The target is a bacterial DUF2290 domain-containing protein: MKKKEKVFREVRKVTQELIRCGLAEEYNFPIMQNVDVVWEKYTDISCYLKNMEYAKIYDEIEKNHNFNAKLPDGGILQLMYRFNNRGTELQSHRLAYYPSPSFEVYQNDVELYDADYLYGDILNKDVLPVVIRADYNNEEVDSIIYHPYSHITLGGYKNCRIPANRPISPIQFVKFIMEHFYYEPSSQLKFDFELESVVKFDEHIAEKDTQKSRIVI

The starting design is a 67-residue minibinder: GLSEEQKEKIADIQENQMKALKEEFERQHDEIVKKDPKDKEAIRALHDSYMAKREAILDKIRAVLDS

Predicted structure:
């Protein structure tokens, strides 16, 4: 089985798990489109978004259903992978968690927040949304900003690029989000934390990046 | 795999059952809060009823996924 198809099946498997346990309020199943693994209703609007404020970026993604899944608190998951023409080699990925800019549904409704124990452990009052991205390129990016092959970005900091030693699989990324941001509701809804990735990406980290704090997967 | 028939069945359940349930829950929640925003027992009872009905709809979705 080609690696593109393995990744496609893994995105489908984790999407089905989110649906099955009730963590996906809205969802789009994955599709293979040309060299990409994306989702139904996928629109490539990355150039359009790069100069927008966060709330507007979120609104564009949300209103166009441009995501794999939307979680009950409004958090959005995007899982996009690009392969070579043969589908045998990963060229890039763009994985994202976009928290809702309007946590107000839970924070400003004191009685709902206090009564809804599924989400009381996710959000304290006055929490700021922190976007999490996991990006990979198999070639060096021609950029004046530090750019490891595989990296994680937190929030809107242009200089935050935490190296990872290899590309991140769909199951690895979704489990990371569920384990660290949705642990209590995922446990209560019995999300399968025993899901194992069958996709094996080769290690791809520059020697200079092995000298920095980094994520080993 | 996941067939087109399975996808259509799940979408139908989501649109006609799950979405309707959520809208009714939100309406009933607003009524309780308008009457007494500190009535935690009424809010809890509504939430428990909602979660039970939601679980029943999810069982229908699970049955489609398993077919």
């Amino acid at each position: 089985m080609k690696k593109k198809e393995k990744v496609f099946r893994e995105v489908r498997k984790v999407t089905q798990e989110l649906i099955r346990c009730g963590l996906a309020e809205e969802y789009n199943f994955p599709i293979m489109q040309n060299v990409d693994v994306v989702w139904e209703k996928y629109t490539d609007i990355s150039c359009y978004l790069k100069n927008m404020e966060y709330a507007k970026i979120y609104d564009e993604i949300e209103k166009n259903h441009n995501f794999n899944a939307k979680l009950p608190d409004g958090g959005i998951l995007q899982l996009m992978y690009r392969f070579n023409n043969r589908g045998t080699e990963l060229q890039s990925h763009r994985l994202a968690y976009y928290p809702s800019p309007s946590f107000e549904v839970y924070q400003n409704d004191v009685e709902l927040y206090d009564a809804d124990y599924l989400y009381g452990d996710i959000l304290n009052k006055d929490v700021l949304p922190v976007v999490i991205r996991a990006d990979y390129n198999n070639e060096e990016v021609d950029s004046i900003i530090y750019h490891p092959y595989s990296h994680i970005t937190l929030g809107g900091y242009k200089n935050c690029r935490i190296p990872a030693n290899r590309p991140i699989s769909p199951i690895q990324f979704v489990k990371f989000i569920m384990e660290h941001f949705y642990y209590e509701p995922s446990s209560q809804l019995k999300f399968d934390f025993e899901l194992e990735s069958v996709v094996k990406f080769d290690e791809h980290i520059a020697e200079k990046d092995t000298q920095k704090s980094r994520i080993v997967i | 795999g996941l067939s087109e028939e399975q996808k259509e069945k799940i979408a139908d359940i989501q649109e006609n059952q799950m979405k309707a349930l959520k809208e009714e829950f939100e309406r009933q929640h607003d009524e309780i809060v308008k009457k007494d925003p500190k009535d935690k027992e009424a809010i809890r009872a509504l939430h428990d009823s909602y979660m039970a009905k939601r679980e029943a709809i999810l069982d229908k979705i699970r049955a489609v996924l398993d077919s």

The binder's two helices lie across a target strand (Glu25 to Asn28), the flanking loop residues Gly22 and Phe29, a helix carrying Arg20, and a patch running from Glu111 to Leu118. All structures and effects on binding described here come from computation, not experiment. Each candidate is made from the baseline, the best design so far, and its mutations are kept only if it does better.

## Candidate 1: Phe25Tyr

Binder Phe25, in helix 1, has no lasting contact with the target. Introduce Phe25Tyr and predicted binding stays about the same. The tyrosine finds no partner either, so its added hydroxyl probably has little to contribute.

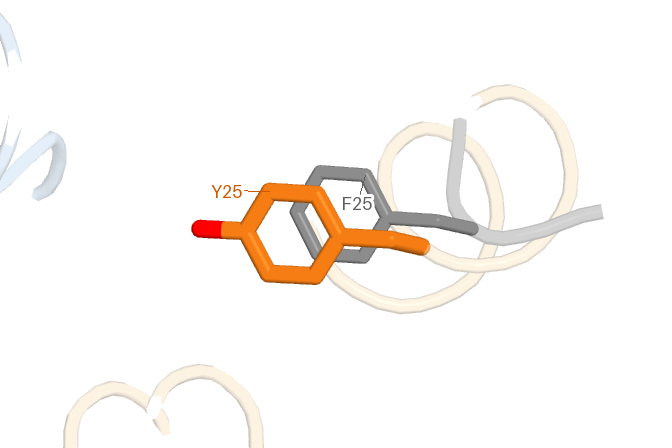
Phe25Tyr, with the old side chain gray and the new one orange; target residues, blue in close-ups, are too distant to appear here. These views use one predicted model apiece and draw its polar contacts as dashes; only those that persist from model to model count as bonds in the text.

## Candidate 2: Pro37Thr/Arg54Asn

Binder loop residue Pro37 grazes target Glu111, while Arg54, in helix 2, hydrogen-bonds to the target's Gly22 backbone and forms a salt bridge with Glu25. Predicted binding trails the baseline by a wide margin. The variant cannot be placed reliably on the target. Asparagine lacks arginine's reach and charge, but losing proline could also loosen the loop.

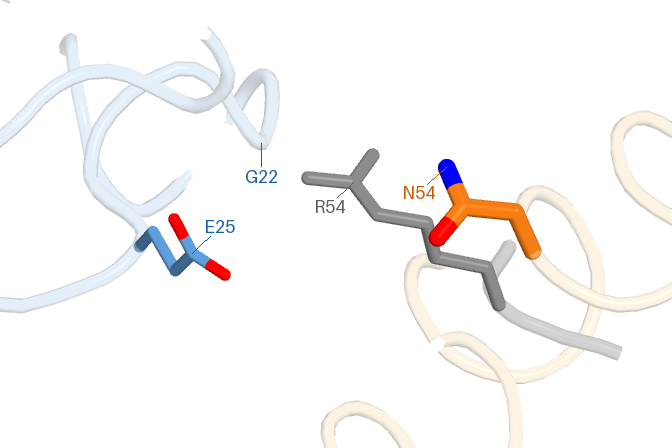
Arg54Asn beside target Gly22 and Glu25.

## Candidate 3: Leu65Met

Leu65, near the end of binder helix 2, rests against target Arg20. According to the prediction, Leu65Met binds far better, and it becomes the baseline. Methionine touches both Gln16 and Arg20, suggesting that a longer, unbranched chain fits this target helix more closely. Hydrogen bonds also appear from the binder's Leu2 backbone to target Gln16, and from binder Lys22 to the target's Pro72 backbone.

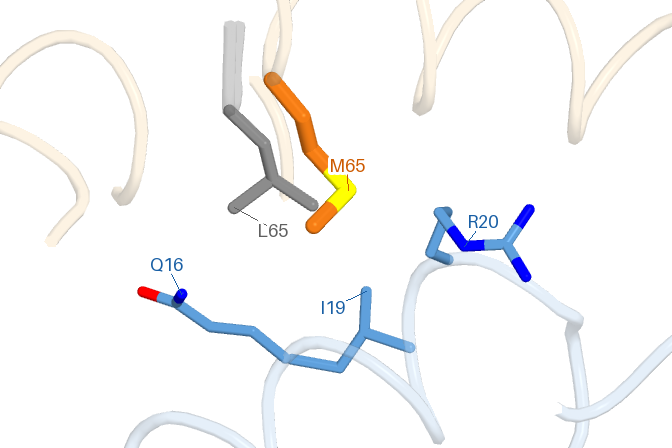
Leu65Met with target Gln16, Ile19 and Arg20.

## Candidate 4: Lys40Tyr/Ile43Leu

Both original residues, in binder helix 2, lean on target Glu111. The resulting design is modelled as a much looser binder. Tyr40 hydrogen-bonds to target Asp109 and touches Glu111 and Leu112, while Leu43 shifts to target Ala115. Binder Lys22 and His29 lose hydrogen bonds, and removing a positive charge beside an acidic patch may add to the cost.

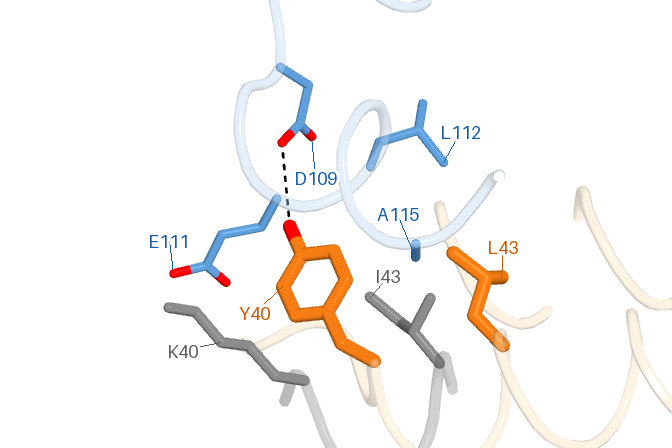
Lys40Tyr/Ile43Leu with target Asp109, Glu111, Leu112 and Ala115.

## Candidate 5: His29Arg/His47Tyr

Binder His29 (helix 1) hydrogen-bonds to target Asp109 and touches Leu112; binder His47 (helix 2) bonds to the target's Ala115 backbone and lies against Ala115 and Asp116. The model says the pair weakens the interface. Arg29 has no stable partner, and Tyr47 only brushes target Tyr117 and Gln188. Losing both histidines' contacts is the likely cause.

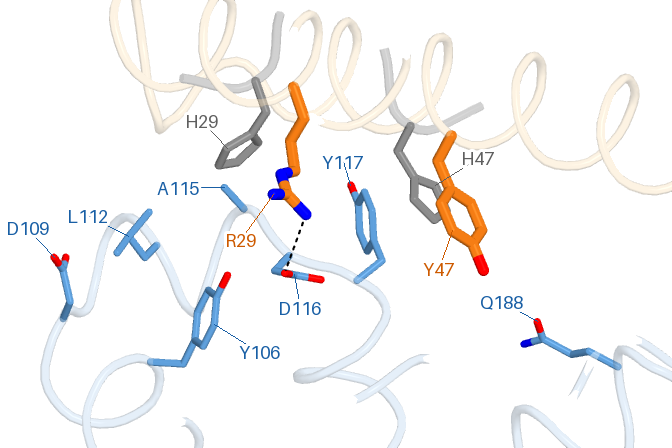
His29Arg/His47Tyr with target residues including Asp109, Leu112, Ala115 and Asp116.

## Candidate 6: Lys22Arg/Arg54Trp

Binder Lys22 (helix 1) pairs with target Glu25 and bonds to the Pro72 backbone; binder Arg54 bonds to the target's Gly22 backbone and touches Leu118. Were the binder to take on both mutations, the expected result would be weaker binding. Arg22 keeps the salt bridge, but Trp54 lies against target Gly22 and Leu189 without the hydrogen bond. Bulk may be a poor substitute for that bond.

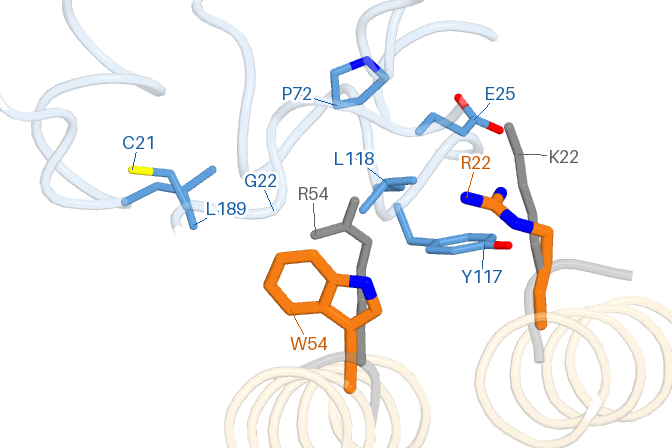
Lys22Arg/Arg54Trp with target residues including Gly22, Glu25, Pro72 and Leu189.

## Candidate 7: Lys7Ile

Lys7, early in binder helix 1, lies against target Phe29. Introduce Lys7Ile and predicted binding declines sharply. Isoleucine still touches Phe29, so local contacts do not explain the drop. Hydrogen bonds to target Gln16 and Pro72 disappear elsewhere, which may reflect a shift in how the binder sits.

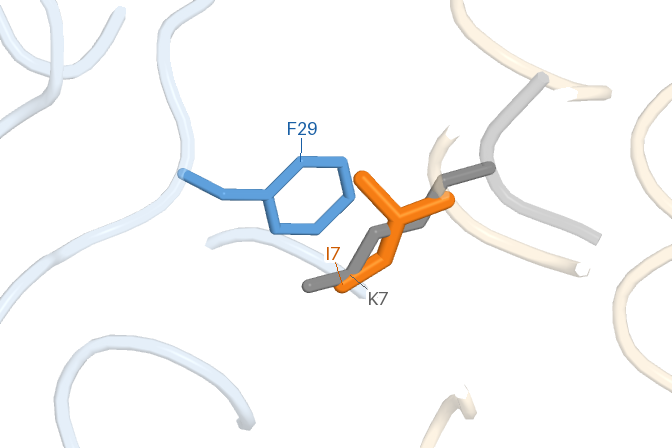
Lys7Ile beside target Phe29.

## Candidate 8: Leu58Trp/Arg62Glu

In binder helix 2, Leu58 covers target Gly22, and Arg62 bonds to the backbone of target Arg20 despite their like charges. Computed binding falls far behind the baseline, and no dependable arrangement emerges. Glutamate would remove the repulsion but cannot donate a hydrogen bond, and tryptophan may be too large so close to the target backbone.

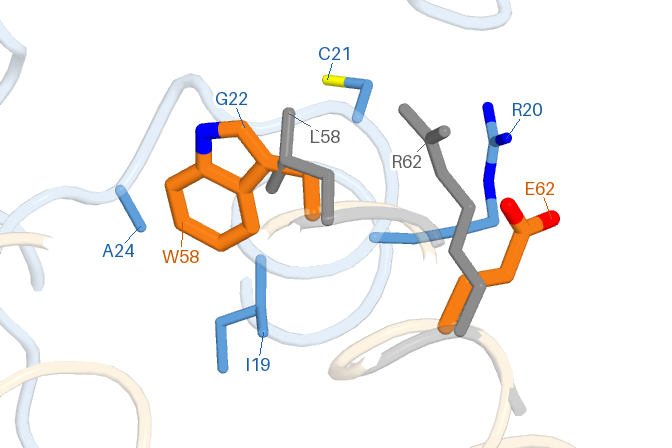
Leu58Trp/Arg62Glu with target Ile19, Arg20, Cys21, Gly22 and Ala24.

## Candidate 9: His47Leu/Met65Trp

Binder His47 engages target Ala115 and Asp116, and binder Met65 spans target Gln16 and Arg20. According to the prediction, this variant binds far worse. Its position on the target is uncertain. Leucine's inability to replace histidine's hydrogen bond could be responsible, as could tryptophan's rigid bulk.

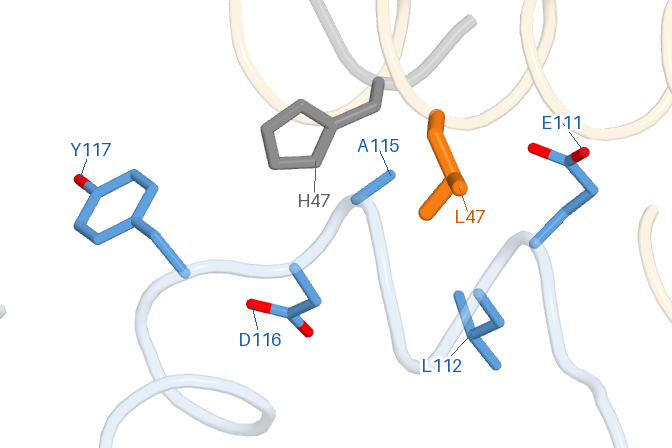
His47Leu with target Glu111, Leu112, Ala115, Asp116 and Tyr117.

## Candidate 10: Ala11Tyr/His29Arg

In binder helix 1, Ala11 scarcely reaches target Tyr27, while His29 contacts target Asp109 and Leu112. The resulting design is modelled as a tighter binder, and both mutations join the baseline. Tyr11 nestles against target Tyr27, Phe29 and Glu40, hydrogen-bonding to Glu40 and the Phe29 backbone. Arg29 touches target Tyr113. Filling an aromatic, partly polar site with tyrosine plausibly helps, though neither mutation is tested alone.

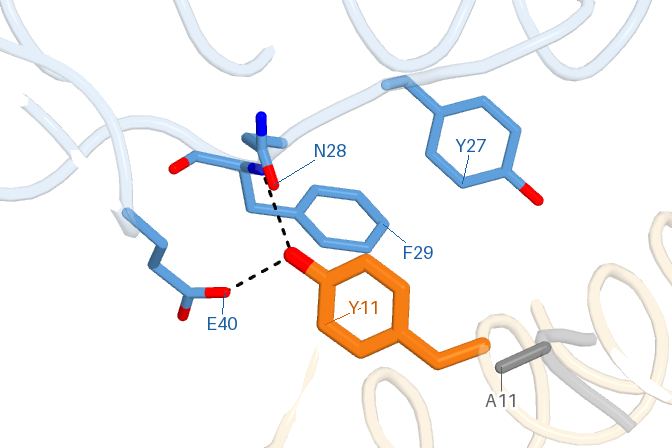
Ala11Tyr with target Tyr27, Asn28, Phe29 and Glu40.

## Candidate 11: Gln14Leu

Gln14, in binder helix 1, hydrogen-bonds to the target's Glu25 backbone and to Tyr27, against which it also rests. The model says Gln14Leu greatly weakens the interface. Leucine still touches Tyr27 but makes neither bond, suggesting that this strand needs a polar partner.

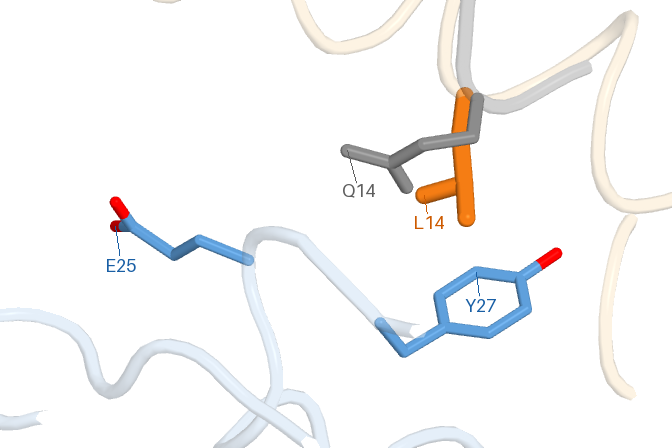
Gln14Leu with target Glu25 and Tyr27.

## Candidate 12: Lys7Ile/Gln14Asn

Binder Lys7 touches target Phe29, and binder Gln14 bonds to target Glu25 and Tyr27. With both mutations, the expected result is improved binding, and both are carried forward. Ile7 stays on Phe29, while Asn14 keeps the Glu25 backbone bond and rests on Tyr27. Binder Met65 now reaches target Ile19, and binder Glu4 no longer sits near the like-charged target Glu40. Since Lys7Ile alone did badly on an earlier baseline, its effect probably depends on its neighbours.

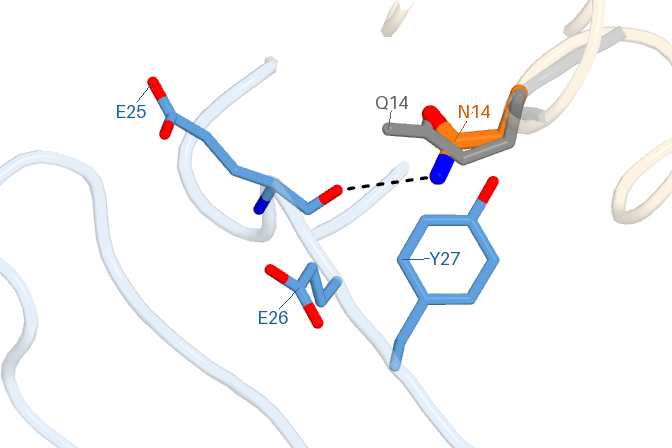
Gln14Asn with target Glu25, Glu26 and Tyr27.

## Candidate 13: Tyr11Ile/Met65Leu

Binder Tyr11 engages target Tyr27, Phe29 and Glu40, while binder Met65 covers target Gln16, Ile19 and Arg20. Introduce Tyr11Ile/Met65Leu and predicted binding drops steeply. Ile11 retains only Phe29, without hydrogen bonds, and Leu65 misses Ile19. Both shorter side chains probably contribute.

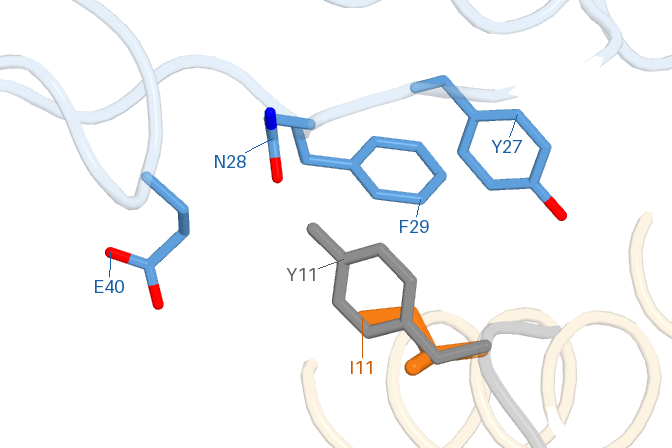
Tyr11Ile with target Tyr27, Asn28, Phe29 and Glu40.

## Candidate 14: Asn14Tyr/Met65Leu

Binder Asn14 holds the target's Glu25 backbone, and binder Met65 lies across target Gln16, Ile19 and Arg20. Computed binding lags far behind the baseline. Tyr14 touches target Ile19 and Tyr27 and bonds to the Ala24 backbone instead, while Leu65 again misses Ile19. The new contacts apparently fail to repay those lost.

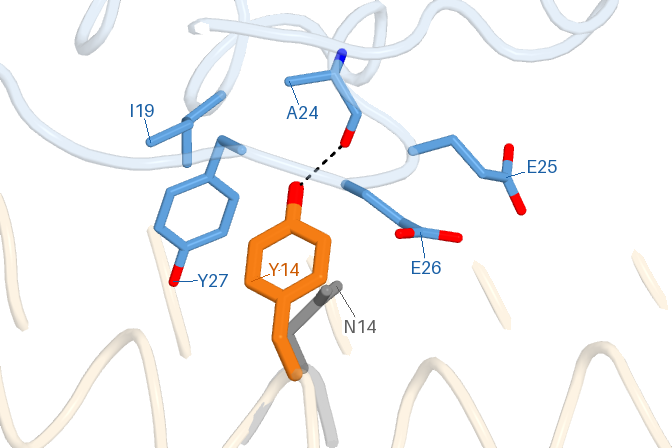
Asn14Tyr with target Ile19, Ala24, Glu25, Glu26 and Tyr27.

## Candidate 15: Tyr11Lys

Binder Tyr11 combines contact with the target's aromatic rings and hydrogen bonds to its Glu40 and Phe29 backbone. According to the prediction, Tyr11Lys binds much worse. Lysine touches Phe29 and forms a salt bridge with Glu40, but loses target Tyr27, and binder Asn14 releases target Glu25. Charge pairing seems unable to replace the ring and hydroxyl.

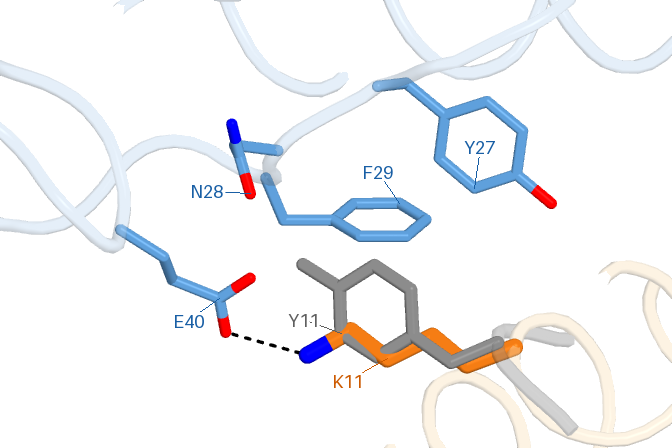
Tyr11Lys with target Tyr27, Asn28, Phe29 and Glu40.

## Candidate 16: Asn14Glu/Arg54Ala

Binder Asn14 and Arg54 bond to the target backbone at Glu25 and Gly22, respectively. The resulting design is modelled as a looser binder. Glu14 bonds to target Tyr27 instead, and Ala54 makes no persistent contact. A new salt bridge from binder Glu4 to target Arg12 apparently cannot offset the lost backbone bonds.

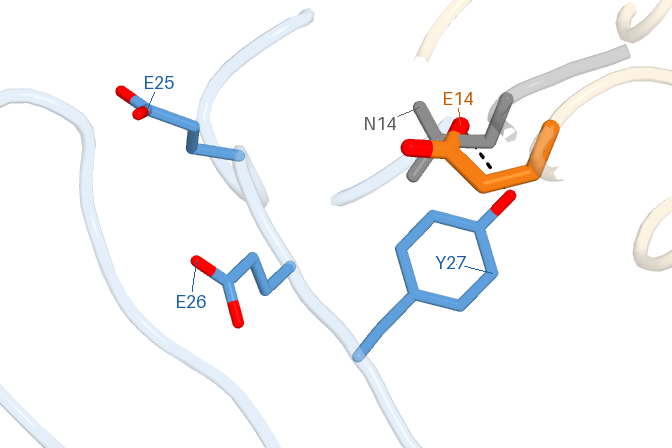
Asn14Glu with target Glu25, Glu26 and Tyr27.

## Candidate 17: Asn14Ser

Binder Asn14 rests on target Tyr27 while bonding to the Glu25 backbone. The model says Asn14Ser weakens the interface. Serine touches and hydrogen-bonds to Tyr27 but leaves Glu25, suggesting that the backbone bond matters more than polarity alone.

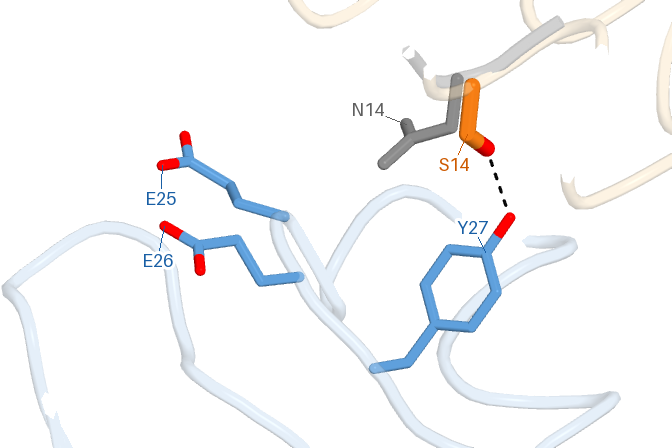
Asn14Ser with target Glu25, Glu26 and Tyr27.

## What the predictions favor

The best design is candidate 12, carrying Lys7Ile/Ala11Tyr/Gln14Asn/His29Arg/Leu65Met and predicted to bind far better than the start, with a confidently modelled interface: GLSEEQIEKIYDINENQMKALKEEFERQRDEIVKKDPKDKEAIRALHDSYMAKREAILDKIRAVMDS

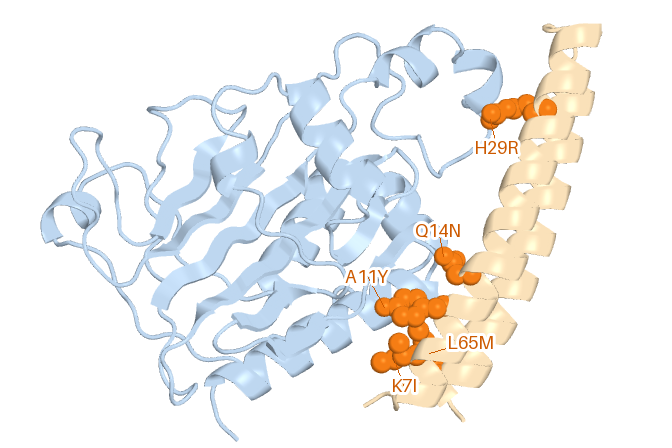
The final complex, with the target pale blue, the binder pale orange and the side chains that differ from the start as orange spheres.

On binder helix 1, the predictions favor tyrosine at position 11, offering both a ring and hydrogen bonds to the target's Tyr27, Phe29 and Glu40 site. At position 14 they favor an amide that reaches the target's Glu25 backbone. On helix 2, they favor flexible methionine at 65 against target Gln16, Ile19 and Arg20. Binder His47, Arg54, Leu58 and Arg62 look worth keeping, although that evidence comes only from paired mutations. Binder Ile7 and Arg29 have no demonstrated benefit of their own.

The predictions argue against aliphatic or charged replacements at 11, against bulky aromatics along helix 2, and against trading hydrogen bonds to the target backbone for extra nonpolar contact or a salt bridge.